# Sequence determinants of a two-helix minibinder against ADP-ribosylation factor-like protein 3

## The starting design and its placement

The target was ADP-ribosylation factor-like protein 3 from Neoptera, a small GTP-binding protein of the Arf-like family; the sequence used may represent one domain of it. The structures and the binding outcomes below were all computed, not measured, and experiments might disagree with them.

Target sequence: MGLLSFLRKILGSKTKEVKILLLGLDNAGKTTLLKGLAKEDIEHVTPTVGFNIKTVRSQGFRLNVWDIGGQRRIREYWKKYFNEVDVLIYMIDSSDKQRFEESGYELVMLLSEEELQDVPVLIFANKQDLENAANISEIIEAFNLTMLNNRAWQIQPCSATLKEGIKEGMEWIGQTMKKK

Starting design: MSEEEELEEEKKEVMAELKRHVRVLFKLIKMIKSASPNDPKGYKRYKKYIKIAVRRIRKLVEELKELEELLEEVQ

Backbone model:
Amino acid sequence: MGLLSFLRKILGSKTKEVKILLLGLDNAGKTTLLKGLAKEDIEHVTPTVGFNIKTVRSQGFRLNVWDIGGQRRIREYWKKYFNEVDVLIYMIDSSDKQRFEESGYELVMLLSEEELQDVPVLIFANKQDLENAANISEIIEAFNLTMLNNRAWQIQPCSATLKEGIKEGMEWIGQTMKKK
Amino acid sequence: MSEEEELEEEKKEVMAELKRHVRVLFKLIKMIKSASPNDPKGYKRYKKYIKIAVRRIRKLVEELKELEELLEEVQ
Repeated sequence: MGLLSFLRKILGSKTKEVKILLLGLDNAGKTTLLKGLAKEDIEHVTPTVGFNIKTVRSQGFRLNVWDIGGQRRIREYWKKYFNEVDVLIYMIDSSDKQRFEESGYELVMLLSEEELQDVPVLIFANKQDLENAANISEIIEAFNLTMLNNRAWQIQPCSATLKEGIKEGMEWIGQTMKKK
Repeated sequence: MSEEEELEEEKKEVMAELKRHVRVLFKLIKMIKSASPNDPKGYKRYKKYIKIAVRRIRKLVEELKELEELLEEVQ
């Protein structure tokens, strides 16, 4: 059973499409995760201005995926994708400690958007299979994640390439969304 | 698109990005003012992000100055 099918079973029958944002710096592992979640549906990517936003529809989910750092011209366009988001997935390369400050500031910028104020946030601490990966406590401290006390959030250690920890993240999403 | 139209569009993009960083800067300042003194690591992280915001704002202001000079030359 695929990971989106698993999430759909937790959520039960739904007539409304579930919108997921999958964001993070380049090289955080977003494409690997997207391929694992959407497999055969990945070929229906909808290009947008600048071709840096990927939209995939799979199994009642709409996933919008892009690199959060980048050209400022596209950032204003991103606001169109913030409406009615059900959950934000933020990917972190746990082994790239040099970019933790950059990634952390981008997350603060993202969460300052009014359209995302009450959106649950799942943080994937990705690439935990790498020997130099920062552990969860280090990431919580470096990103100051305890400041997210006014929204549902979770950090999940994972490896998108080894497909480890992803199901646990999907389970958290499902349980969090069922409470509403 | 003419050169003037391209410069005006880039100027609009720089202004929009500047406004985003200014908005974040004000929110970070508000967070520091209301933060508990019992969480000094939280204070330190907010201050670090304030420094980043200020640095990015400074760079964008310099870009605006350059764009305005280029627009004067085109006119």

The starting design was a 75-residue minibinder that met the target through two helices. Helix 1 ran along a charged stretch of the target. There, binder Glu10 and Glu13 formed salt bridges with target Arg72 and Arg73, and Glu17 paired with Arg75. Further along, His21 hydrogen-bonded to target Tyr105 and, with Val24, packed against Tyr105 and Met109. Helix 2 placed Tyr49, Ile52 and Ala53 around the same tyrosine. Its first turns lay near target Glu141, Asn144 and Met147, which were contacted by Lys41, Arg45 and Tyr46. This design served as the first baseline. Each mutant was compared with the baseline of the moment, which was replaced only when a mutant was predicted to improve on it.

## Arg20Leu with Gly42Ala

The first mutant combined Arg20Leu in helix 1 with Gly42Ala at the start of helix 2. Against the baseline, it was predicted to bind weaker, and the baseline was retained. Arg20 had packed on target Arg75 and Met109, whereas Leu20 reached only Met109. Residue 42 grazed target Asn144 before and after. The shorter, uncharged leucine probably could not replace the arginine's reach, although the paired mutation prevents a firm assignment.

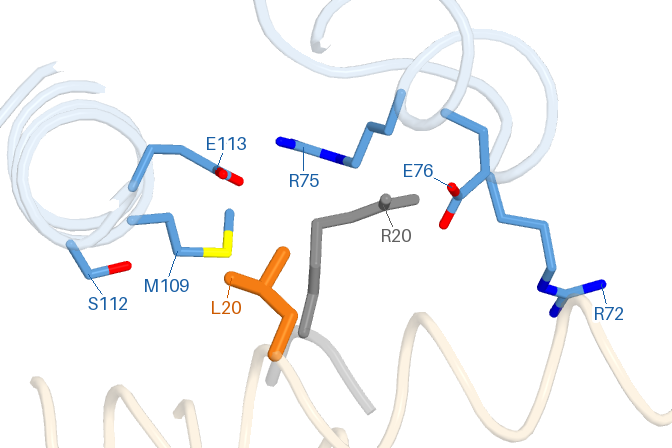
Close-up of Arg20Leu, with the old side chain in gray, the new one in orange and target residues, including Arg75, Glu76 and Met109, in blue. Each close-up shows one of several predicted models, with close polar atoms joined by dashes; the text goes by what most predictions agree on, which may be fewer bonds.

## Glu17Asp with Arg20Gly

Both mutations lay in helix 1. There was reason to expect, from the prediction, that Glu17Asp with Arg20Gly made binding to the target weaker, so the baseline stood. Asp17 kept the salt bridge with target Arg75, but its packing moved from Arg72 to Arg73. Gly20 lost the contact with Arg75 and made only slight contact with Met109. Since glycine has no side chain, the loss at position 20 is the likelier cause, though the two mutations were not separated.

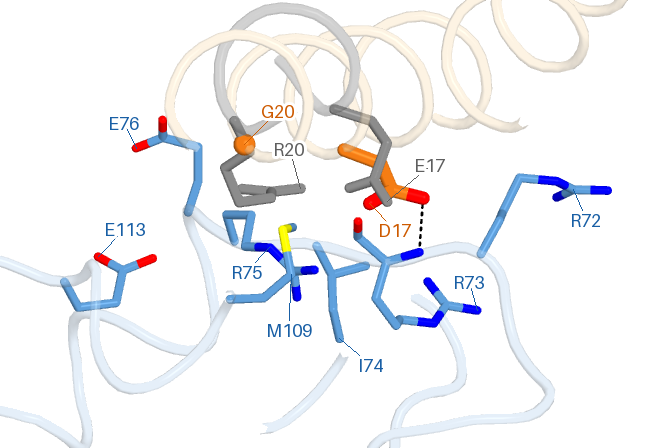
Close-up of Glu17Asp and Arg20Gly, with target residues including Arg72, Arg73, Arg75 and Met109.

## Arg45Tyr with Glu63Ala

The binder was next changed by Arg45Tyr near the start of helix 2 and Glu63Ala further along it. The predicted consequence for binding was impairment, and the mutant was not carried forward. Tyr45 kept the hydrogen bond to the backbone of target Glu141 and the packing on Asn144, and added packing on Glu141. Ala63 lost a salt bridge with target Arg72. Nearby, Lys48 exchanged its salt bridge with Glu101 for a hydrogen bond to the backbone of Ala142. The fuller contact at position 45 does not explain the result, and the cause remains open.

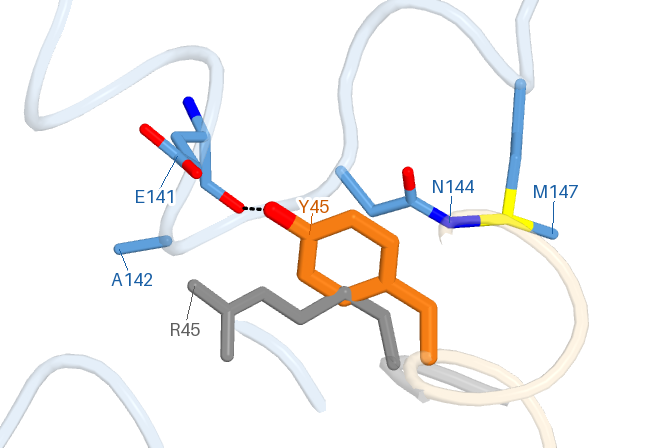
Close-up of Arg45Tyr, with target residues Glu141, Ala142, Asn144 and Met147.

## Lys41Asn with Arg45Val

This mutant carried Lys41Asn and Arg45Val, both near the start of helix 2. Against the baseline, it was predicted to bind far tighter, and it became the new baseline. Lys41 had packed on target Glu141 and formed a salt bridge with it. Asn41 kept the packing and hydrogen-bonded to the backbone of Glu141 and to Asn144. Val45 gave up the arginine's hydrogen bond to the Glu141 backbone but still packed on Asn144, while Tyr46 gained a hydrogen bond to Asn144. A small polar amide plausibly suited this polar patch better than a long charged chain, but the gain belongs to the pair.

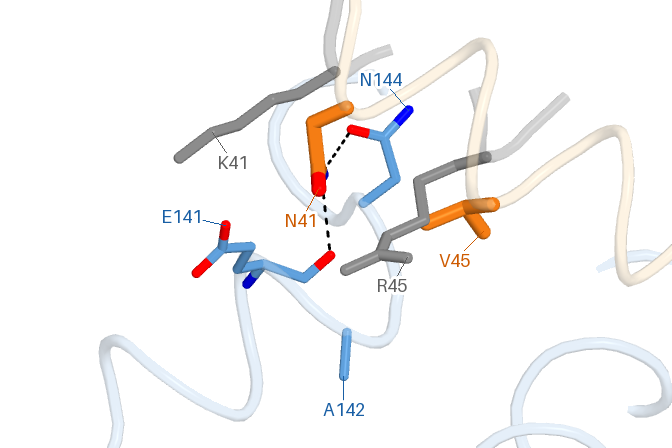
Close-up of Lys41Asn and Arg45Val, with target residues Glu141, Ala142 and Asn144.

## Tyr49Ala with Glu63Lys

Two helix 2 positions were altered in this mutant. There was reason to expect, from the prediction, that Tyr49Ala with Glu63Lys made binding much weaker, and the baseline was kept. Tyr49 had packed on target Glu101, Gly104, Tyr105 and Val108; Ala49 only brushed Tyr105. Residue 63 had no steady contact in either form. Removal of the large aromatic ring is therefore the likelier cause, although the charge reversal at position 63 was not tested alone.

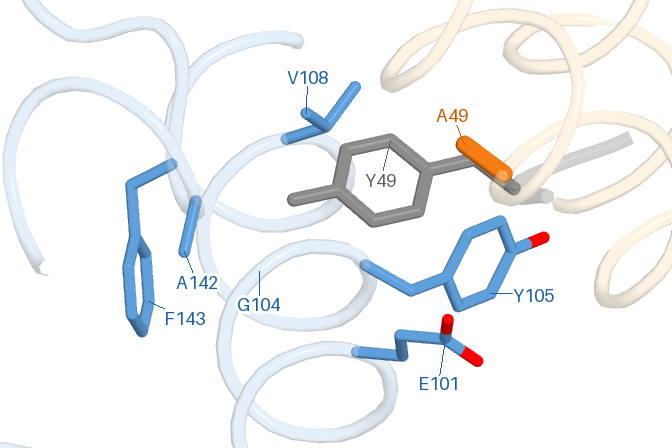
Close-up of Tyr49Ala, with target residues including Glu101, Gly104, Tyr105 and Val108.

## Arg20His with Glu63Ala

Here the binder was changed by Arg20His in helix 1 and Glu63Ala in helix 2. For predicted binding, the result was impairment, and the baseline was unchanged. In this baseline, Arg20 packed on target Arg75 and formed salt bridges with Glu76 and Glu113, despite lying close to the positively charged Lys79. His20 packed on Arg75 and Met109 but made neither salt bridge. Histidine is mostly uncharged near neutral pH, which may account for the loss. Position 63 made no steady contact before or after.

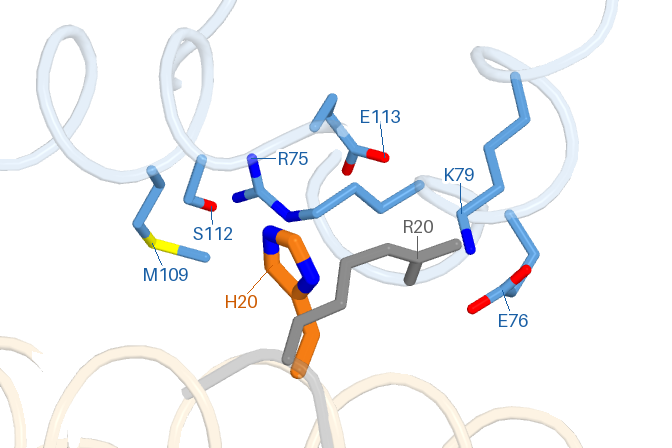
Close-up of Arg20His, with target residues including Arg75, Glu76, Met109 and Glu113.

## Leu28Phe with Asp39His

Leu28Phe lay in helix 1 and Asp39His in the loop between the helices. Compared with the baseline, this mutant was predicted to bind weaker, and it was set aside. Leu28 had only grazed target Tyr105 and Val108, whereas Phe28 packed on both. His39 lost a marginal contact with Asn144, and Tyr49 no longer packed on Glu101. The added contact at position 28 thus does not explain the decline; the bulkier ring may have disturbed its surroundings.

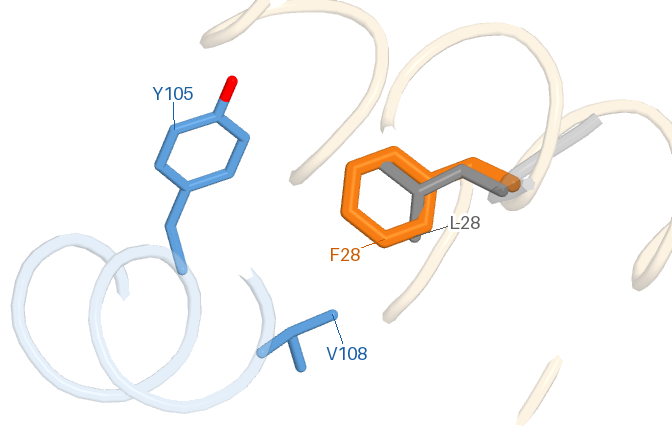
Close-up of Leu28Phe, with target residues Tyr105 and Val108.

## Glu13Ala with Glu17Asp

Both mutations fell on the acidic face of helix 1. There was reason to expect, from the prediction, that Glu13Ala with Glu17Asp made binding neither stronger nor weaker, and the baseline stayed in place. Ala13 still packed on target Arg73, as Glu13 had. Asp17 retained the salt bridge with Arg75, while its packing moved from Arg75 to Arg72. The conserved negative charge at position 17 probably helped to preserve binding.

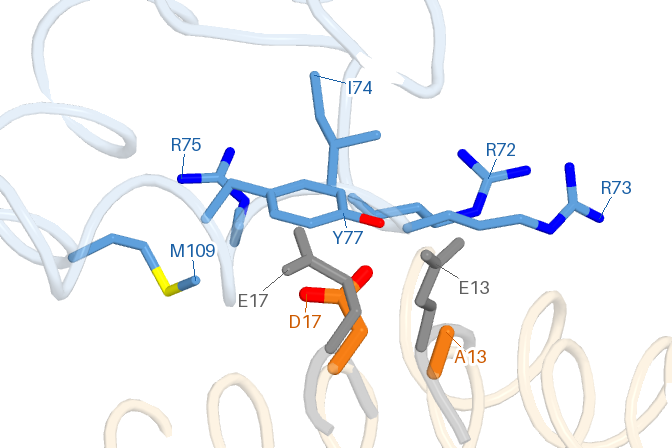
Close-up of Glu13Ala and Glu17Asp, with target residues including Arg72, Arg73, Arg75 and Tyr77.

## Glu9Gln with Glu63Gln

The binder was changed by Glu9Gln in helix 1 and Glu63Gln in helix 2, each replacing an acid with its neutral amide. No net effect on binding was predicted, and the baseline was retained. Neither position held a steady target contact before or after mutation, which is consistent with the result. Glu13 gained packing on target Ile74, without a discernible benefit.

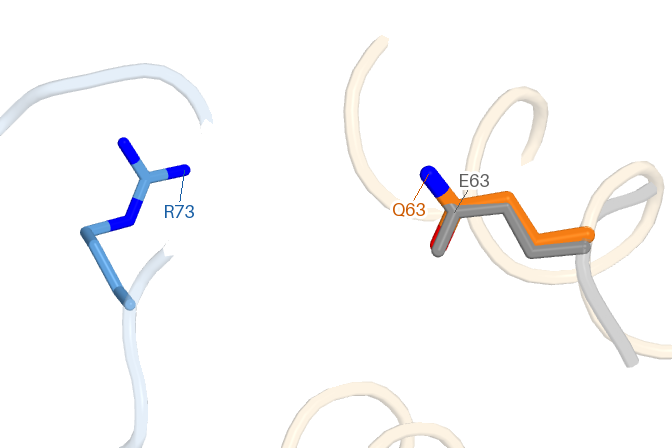
Close-up of Glu63Gln, with target residue Arg73.

## His21Phe with Tyr46Phe

This mutant replaced His21 in helix 1 and Tyr46 in helix 2 with phenylalanine. Against the baseline, it was predicted to bind far weaker, and it was not adopted. His21 had hydrogen-bonded to target Tyr105 and packed on Tyr105 and Met109; Tyr46 had hydrogen-bonded to Asn144. The mutant's modelled placement was too uncertain for its contacts to be read. Phenylalanine's side chain cannot form conventional hydrogen bonds, so the loss of polar contacts is a plausible reason, but the two positions cannot be ranked.

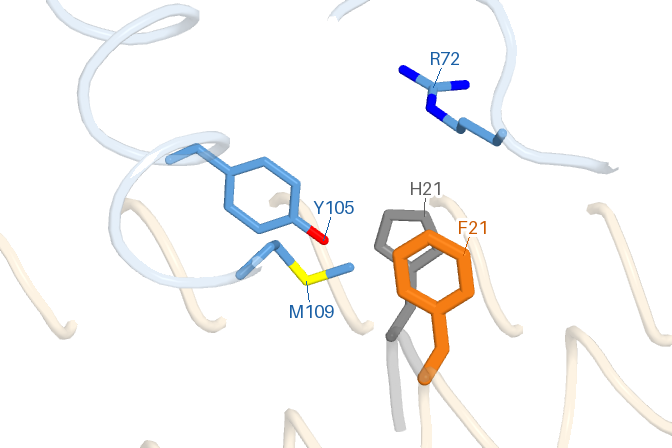
Close-up of His21Phe, with target residues Arg72, Tyr105 and Met109.

## Glu13Leu with Lys48Ser

Glu13Leu lay in helix 1 and Lys48Ser in helix 2. There was reason to expect, from the prediction, that together they made binding to the target stronger, and this mutant became the new baseline. Glu13 had packed on target Arg73, whereas Leu13 packed on Tyr77. Ser48 replaced the lysine's packing and salt bridge at Glu101 with a hydrogen bond to the same residue. Met31 also gained packing on Met147. Leucine's nonpolar side chain probably suited the aromatic Tyr77, but the contribution of Ser48 was not isolated.

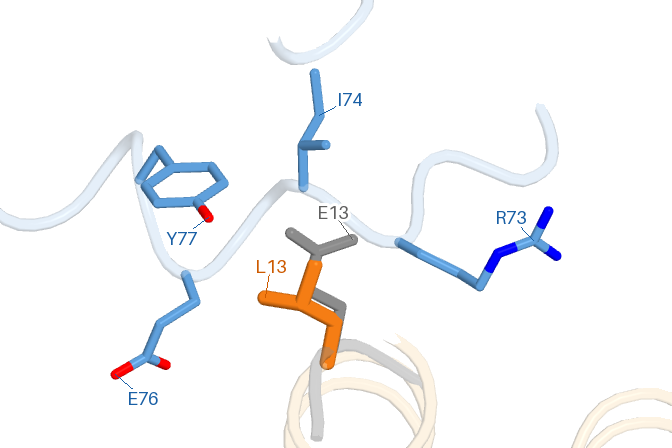
Close-up of Glu13Leu, with target residues Arg73, Ile74, Glu76 and Tyr77.

## Lys12Arg with Arg58Ala

The binder was changed by Lys12Arg in helix 1 and Arg58Ala in helix 2. The prediction showed no net effect on binding, so the baseline remained. Lys12 had made no steady contact, whereas Arg12 formed a salt bridge with target Glu76. Residue 58 was without steady contact in both forms. Met31 lost its packing on Met147, which may have offset the new charge pair.

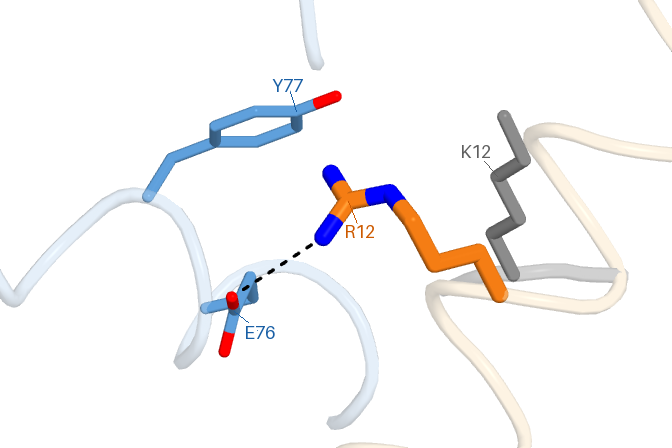
Close-up of Lys12Arg, with target residues Glu76 and Tyr77.

## Ser48Ile with Glu63Asp

Both mutations were in helix 2. The mutant and the baseline were predicted to bind about equally well, and the baseline was kept. Ile48 packed on target Glu101 in place of the serine's hydrogen bond. Glu63, which in this baseline formed a salt bridge with Arg73, lost it on shortening to aspartate. Neither contact appeared decisive, perhaps because each was a single polar interaction within a larger interface.

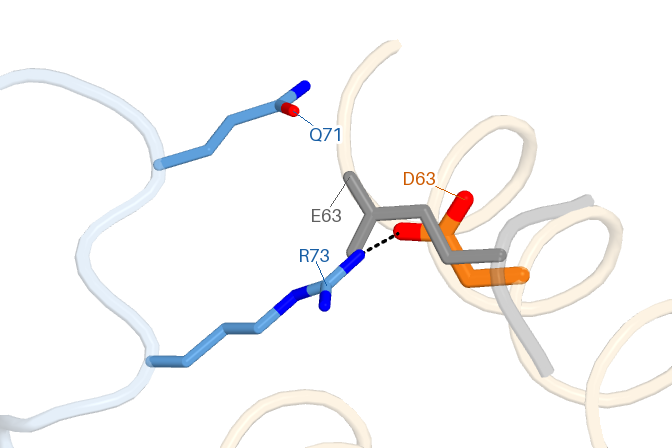
Close-up of Glu63Asp, with target residues Gln71 and Arg73.

## Glu9Met with Glu63Asp

Glu9Met altered helix 1 and Glu63Asp helix 2. There was reason to expect, from the prediction, that this pair made binding neither stronger nor weaker, and it was not carried forward. Met9 lost the hydrogen bond that Glu9 had made to target Tyr77, and Asp63 again lost the salt bridge with Arg73. Leu13 gained packing on Ile74, and Glu17 gained a hydrogen bond to the backbone of Arg75. These gains may have balanced the losses.

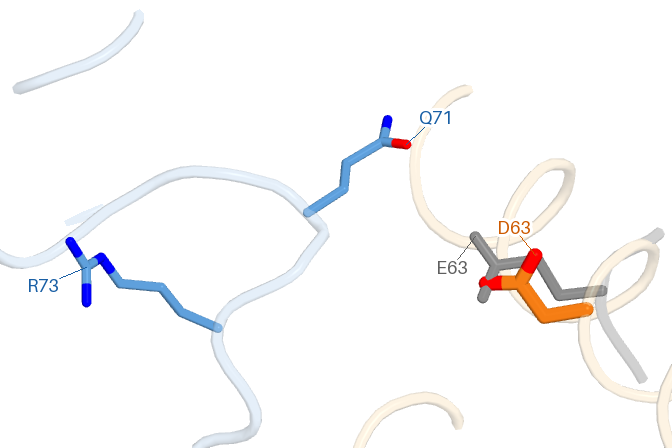
Close-up of Glu63Asp, here made alongside Glu9Met, with target residues Gln71 and Arg73.

## His21Phe with Arg23His

The binder was changed by His21Phe and Arg23His, both in helix 1. The predicted result was severe impairment of binding, and the baseline stood. Phe21 still packed on target Tyr105 and Met109 but lost the hydrogen bond to Tyr105. His23 gained packing on Ser112 and a hydrogen bond to its backbone, where Arg23 had only skimmed Glu113. Contacts from Leu13 to Tyr77, Val24 to Tyr105 and Met31 to Met147 also disappeared. The loss of histidine's polar contact is a plausible cause, though Arg23His may have contributed.

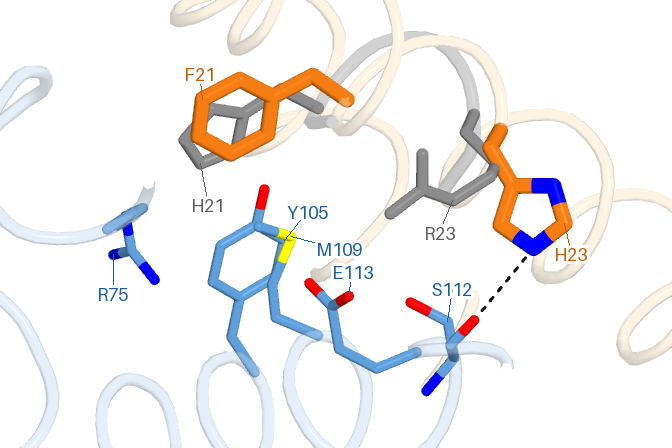
Close-up of His21Phe and Arg23His, with target residues including Tyr105, Met109, Ser112 and Glu113.

## Glu17Asp with Ser48Ile

This mutant joined Glu17Asp in helix 1 to Ser48Ile in helix 2. Relative to the baseline, it was predicted to bind the same, and no replacement was made. Asp17 kept the salt bridge with target Arg75 but lost the packing on it. Ile48 packed on Glu101 instead of hydrogen-bonding to it. Retention of the negative charge at position 17 probably limited any loss.

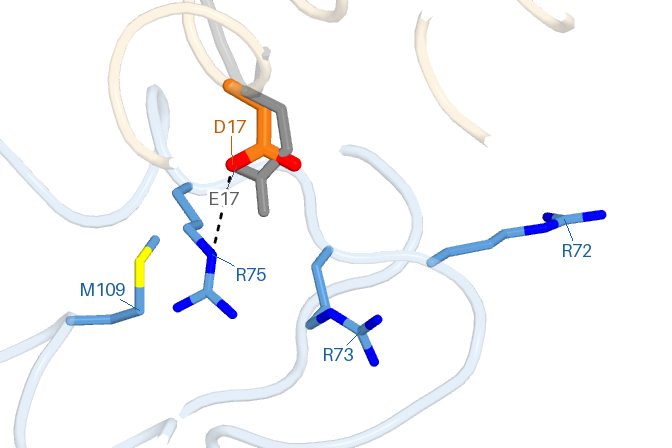
Close-up of Glu17Asp, with target residues Arg72, Arg73, Arg75 and Met109.

## The final design

The best design overall was the Glu13Leu/Lys48Ser mutant, which also carried Lys41Asn and Arg45Val. It was predicted to bind far better than the starting design.

Final design: MSEEEELEEEKKLVMAELKRHVRVLFKLIKMIKSASPNDPNGYKVYKSYIKIAVRRIRKLVEELKELEELLEEVQ

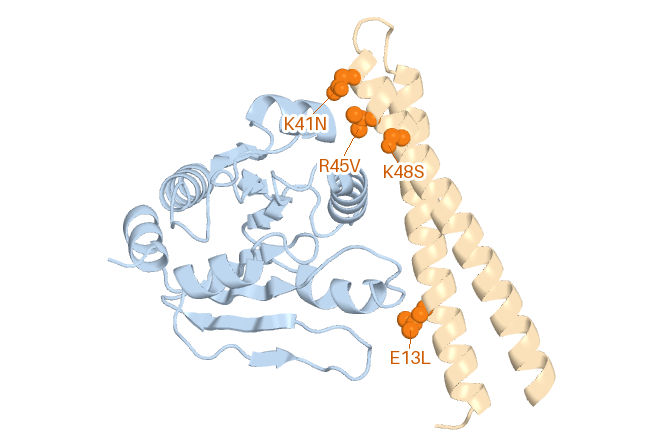
The whole final complex, with the target in pale blue, the binder in pale orange and the side chains that differ from the start shown as orange spheres.

## What this target wants from a binder

The predictions favored a binder built around target Tyr105. Tyr49 supplied a large aromatic surface there, and its replacement by alanine accompanied a large loss. His21 combined packing with a hydrogen bond; both mutants with phenylalanine at this position fell sharply, although each carried a second mutation.

At position 20, a long, positively charged side chain was favored beside target Glu76 and Glu113. Leucine, glycine and histidine all appeared in weaker mutants. Position 17 called for an acid facing Arg75, and aspartate was tolerated in two of its three trials; the exception also carried Arg20Gly.

Near target Glu141 and Asn144, the predictions favored asparagine at position 41 and valine at 45, as a pair. Leucine at position 13, against Tyr77, came with a gain shared with Ser48, and position 48 then accepted isoleucine. Position 63 tolerated glutamine and aspartate; alanine and lysine appeared there only in weaker pairs, so their own effects remain unknown.

The changes to avoid were therefore the loss of the aromatic ring at 49, of the polar histidine at 21 and of the positive charge at 20. Added contact alone was a poor guide, as Leu28Phe and Arg45Tyr showed within their pairs.